# Shaping a Minibinder for a Bacterial Nucleotidyltransferase

The starting design is a 65-residue minibinder that lays two helices against a bacterial nucleotidyltransferase.

Target sequence: MRKQEALTLLANHQNTLKNFGVKSLMIFGSVARDEAHINSDVDLLVEFDRPVGLFTFVRLKRYLEEILERSVDLGTPDSLKLDLREPVFQEAIRAF

Starting design: NDDPNAPITEEDLSLYLSAKKLFADFRRAVANPGGDSPVAYMYYSLYEKYKDEYAYKKRRYLPDQ

Binder helix 1 follows the target helix that runs from L54 to R62. Helix 2 meets the start of that helix and also reaches a target strand around D73 and the residues beyond it. All structures and binding effects here are computed, so experiments might tell a different story.

Each variant swaps one or two binder residues in the running best, which at first is the starting design.

## 1. What does D12A do?

D12, in helix 1, only grazes the target's F55.

Prediction: Modelled binding is unchanged, and D12 stays. Alanine makes the same glancing contact, suggesting that the negative charge contributes little.

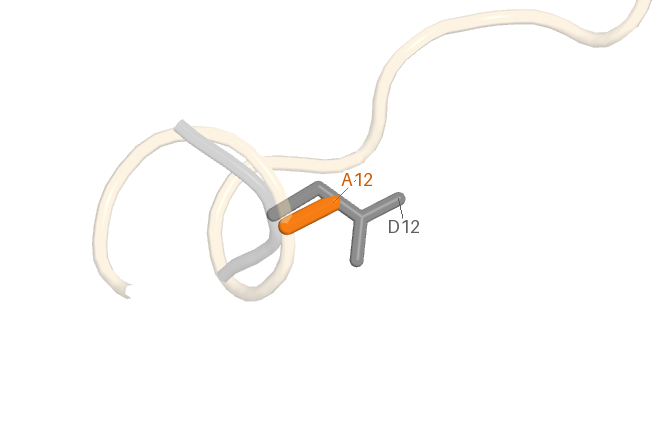
D12A in close-up, with the old side chain gray and the new one orange; target residues, blue when shown, are too distant to appear. Dashes in these pictures mark polar contacts in a single prediction; a bond that most other predictions lack is treated as absent in the text.

## 2. How does L15F + Y54F fare?

L15 in helix 1 rests against target F55 and R59, while Y54 in helix 2 meets target L54.

Prediction: The pair is a predicted loss and is dropped. F15 adds contact with target R62, and F54 still meets L54. Extra bulk at 15 or the missing hydroxyl at 54 could be responsible.

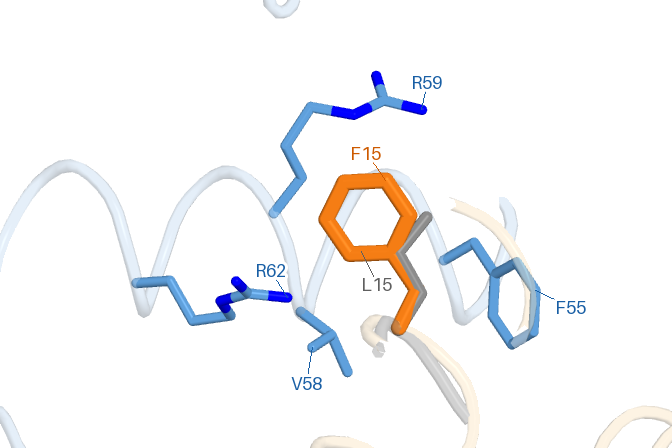
L15F beside target F55, V58, R59 and R62.

## 3. What happens with A19Y + F23Y?

Both helix 1 residues lean on the target's L54.

Prediction: Expected affinity is lower, so neither swap stays. Binder Y19 and L15 pick up target V58, but Y23 makes no lasting contact, and binder L22 and Y54 lose target F57 and L54, respectively. The larger side chains may disturb how the helices sit.

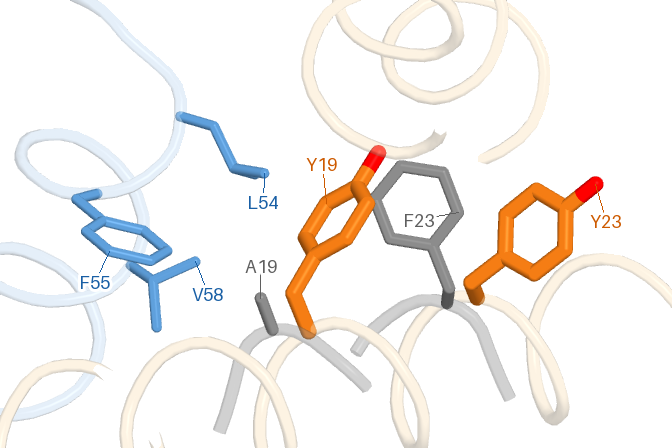
A19Y + F23Y with target L54, F55 and V58.

## 4. How does Y54S affect binding?

The binder's Y54 ring lies against the target's L54.

Prediction: A large predicted loss rules this swap out. Serine hardly reaches L54, and binder S14 loses its hydrogen bond to target R62. The ring probably provides hydrophobic cover that a short, polar side chain cannot.

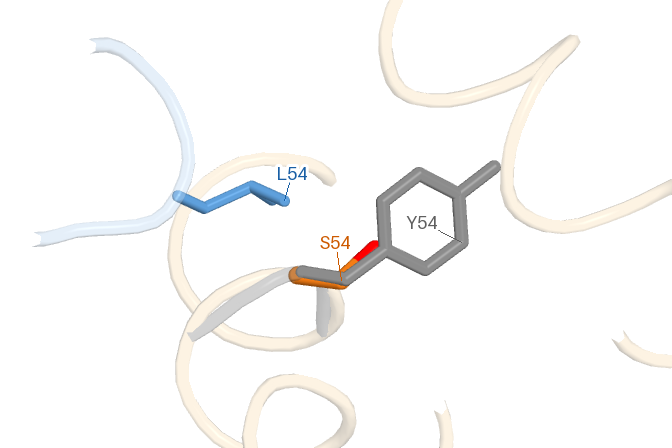
Y54S next to target L54.

## 5. What comes of Y41S?

Y41, in helix 2, sits against the target's loop residues L80 and K81.

Prediction: Modelled binding is improved, making this the running best. Serine hydrogen-bonds to the K81 backbone, which may suit a small polar partner better than a ring. Binder M42 also trades target D73 and L74 for S79 and L80, while binder V39 loses target F28.

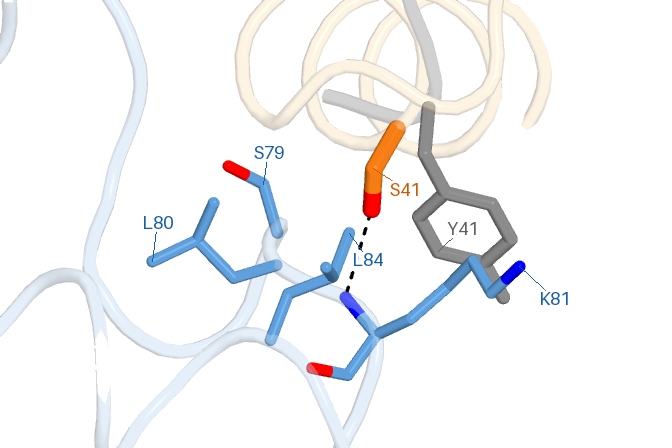
Y41S among target S79, L80, K81 and L84.

## 6. Where does L15F + S41L lead?

L15 touches target F55 and R59, and S41 bonds to the backbone of target K81.

Prediction: This pair is expected to reduce affinity sharply and is set aside. F15 again adds target R62, while L41 leaves K81 for target L84. Leucine's side chain cannot hydrogen-bond, a plausible cost, though L15F may share the blame.

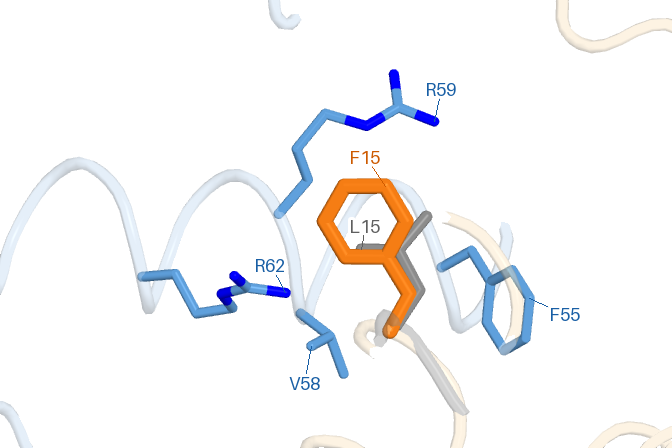
L15F with target F55, V58, R59 and R62.

## 7. What does L17R + G35D do?

Neither L17 in helix 1 nor G35 in the connecting loop consistently touches the target.

Prediction: The pair brings a predicted gain and joins the running best. The new residues make no lasting contact either, so contacts don't explain the result. Altered surface charge is one possibility.

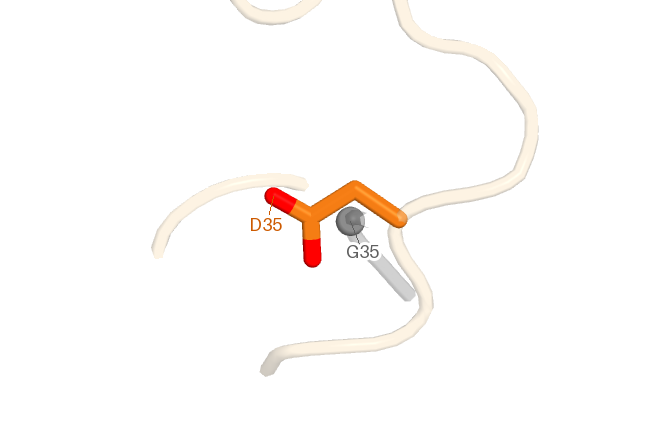
G35D, with no target residue near enough to show.

## 8. How does E11W + M42T fare?

E11 in helix 1 forms a salt bridge with target R59. In the running best, M42 in helix 2 nestles among target F28, G75, S79 and L80.

Prediction: Computed affinity is much lower, and both swaps are discarded. W11 only brushes target R59 and R62, and T42 no longer reaches F28. Losing the charge pair, methionine's reach or both could account for it.

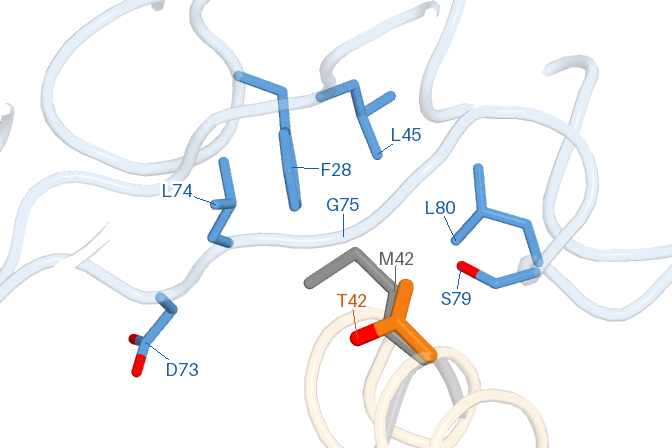
M42T with nearby target residues, including F28, G75, S79 and L80.

## 9. What about D12F?

D12 sits at the fringe of the interface, just skimming target F55.

Prediction: The swap is predicted to be harmless but no help, and is not kept. F12 settles against F55 while binder Y16 loses it, so one contact may simply replace another.

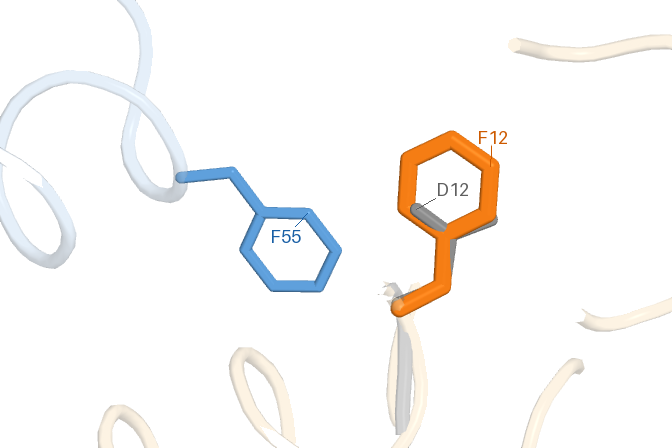
D12F beside target F55.

## 10. What happens with F23L + D36N?

F23 contacts target L54, while the loop residue D36 lightly touches target K81 and L84.

Prediction: Modelled binding holds steady, as does the running best. Leucine preserves the L54 contact, and N36 grazes only L84. Binder E11 loses its salt bridge to target R59, hinting that this bridge is dispensable.

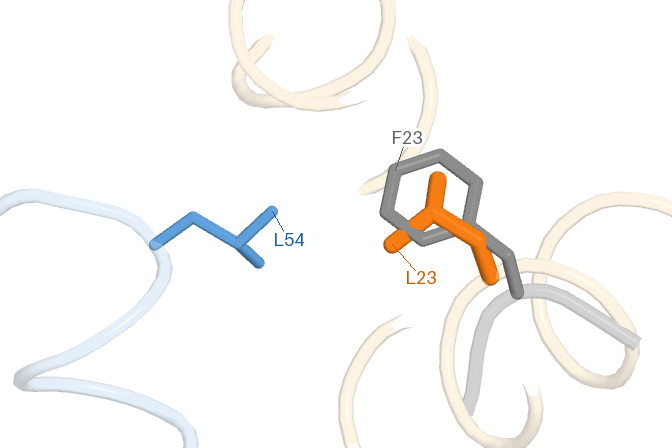
F23L next to target L54.

## 11. How does S18A affect binding?

In the running best, S18 in helix 1 hydrogen-bonds to target R62.

Prediction: Expected affinity is about the same, and S18 stays. Alanine gives up the bond and only skims target V58. Such a bond may be worth little because water competes for both partners.

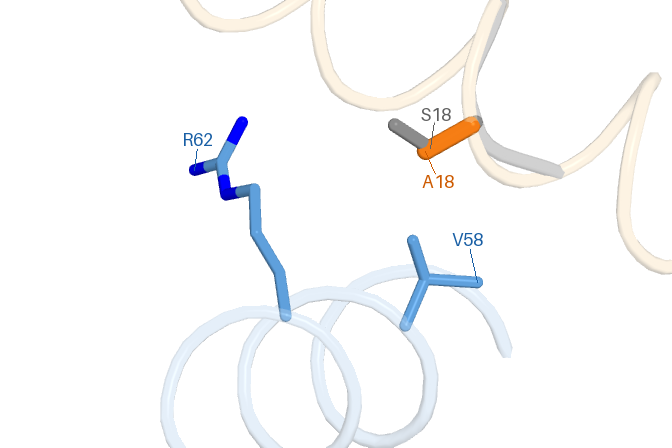
S18A with target V58 and R62.

## 12. What comes of Y44R + L62G?

Y44 and L62 both belong to binder helix 2, and neither has a persistent target contact.

Prediction: Together these swaps are expected to enhance affinity, and both are carried forward. Neither new residue engages the target, and binder S41 loses some packing against target K81, so the contacts leave the gain unexplained.

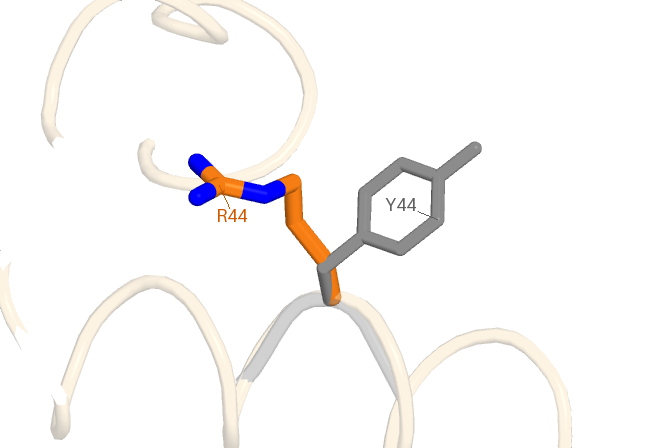
Y44R, with no target residue close enough to appear.

## 13. Where does D2N + K57Y lead?

D2, in the binder's opening loop, has no regular target partner. K57 in helix 2 lies against target F55.

Prediction: Computed binding is unchanged, so the pair is left behind. N2 stays free and Y57 keeps the F55 contact, suggesting that either a ring or lysine's hydrocarbon stem can serve.

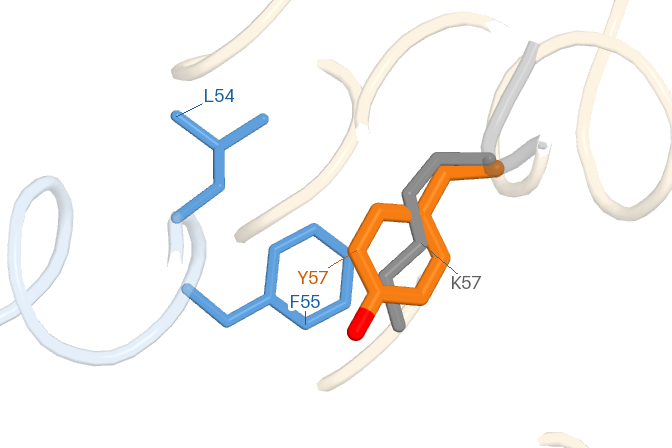
K57Y beside target L54 and F55.

## 14. What does A19G do?

The methyl group of A19 touches target L54.

Prediction: Removing it is predicted to be harmless, though the running best keeps alanine. Glycine loses L54 and just brushes target V58. Other binder residues around L54 may provide enough cover.

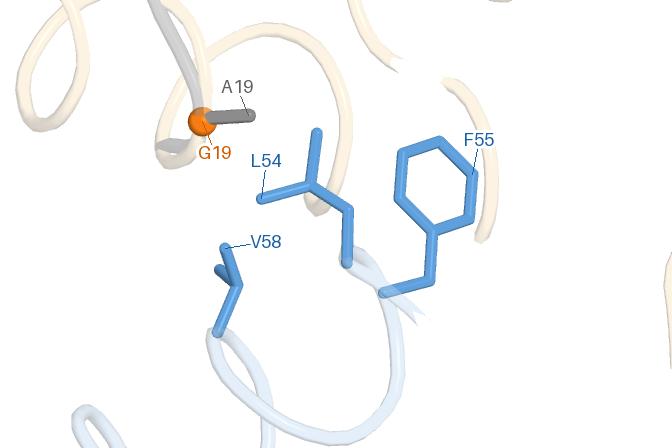
A19G near target L54, F55 and V58.

## 15. What about Y61F?

Y61, near the end of helix 2, rests on target F55.

Prediction: There is no predicted gain or loss, and Y61 remains. Phenylalanine holds the same contact, so the hydroxyl appears unnecessary.

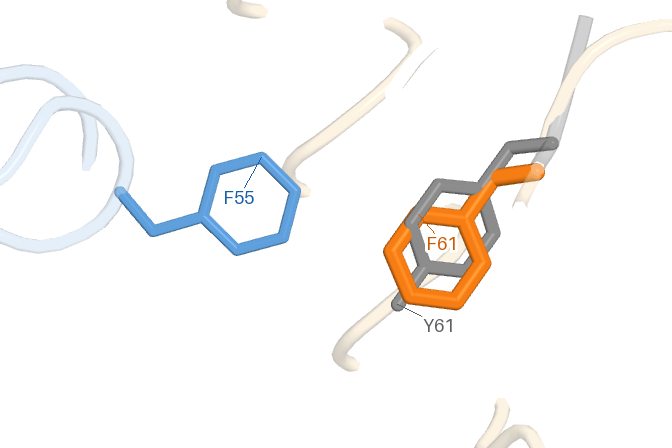
Y61F next to target F55.

## 16. How does M42H fare?

M42 spans the target's F28, G75, S79 and L80.

Prediction: Histidine is predicted to be harmful and is not adopted. It retains only G75, probably because a rigid, polar ring cannot follow this surface as flexible methionine does.

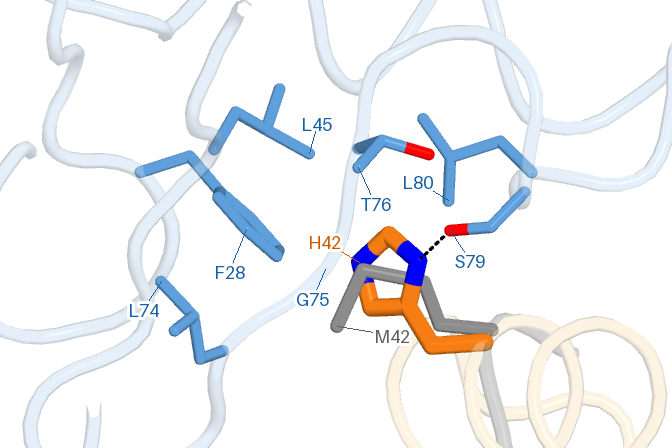
M42H with surrounding target residues, including F28, G75, S79 and L80.

## 17. What happens with F23L + Y61W?

F23 meets target L54, and Y61 meets target F55.

Prediction: Modelled binding is reduced, and the running best stands. Both contacts survive, so they offer no explanation. Since F23L is tolerated alongside D36N, the bulky tryptophan is the likelier cause, but it is never tested alone.

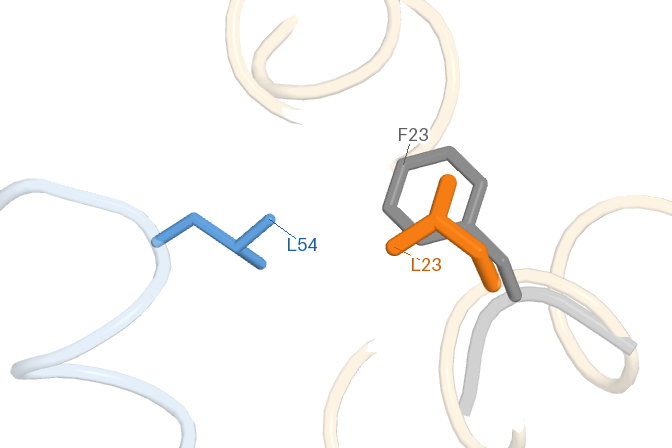
F23L beside target L54.

## What this target wants from a binder

The best design overall is variant 12, which carries L17R + G35D + Y41S + Y44R + L62G. Its predicted binding is greatly improved over the start, and its interface is modelled with confidence.

Final design: NDDPNAPITEEDLSLYRSAKKLFADFRRAVANPGDDSPVASMYRSLYEKYKDEYAYKKRRYGPDQ

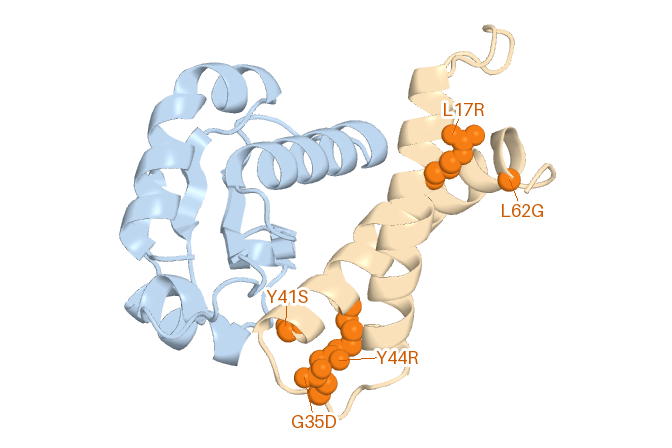
The final complex, with the target pale blue, the binder pale orange and side chains that differ from the start as orange spheres.

The predictions favor hydrophobic cover for the target's L54, F55 and F57, supplied by binder residues including L15, L22, F23, L46, Y50, Y54 and Y61. The clearest evidence is at binder position 54, where tyrosine far outperforms serine. Binder Y43, Y50 and E53 also form hydrogen bonds to the target, though no variant tests them.

Around target S79 to K81, the predictions favor a small polar residue at binder position 41 that can bond to the backbone, and a long, flexible, nonpolar one at 42. Positions 12, 18 and 57 tolerate the swaps tried. L17R + G35D and Y44R + L62G are predicted to be helpful as pairs, without direct contact.

Avoid serine at 54 and histidine at 42, and be wary of threonine at 42 or extra bulk at 15, 19, 23 and 61. Those last cautions rest on paired swaps, but they show that a larger side chain or an added contact need not bring a predicted gain.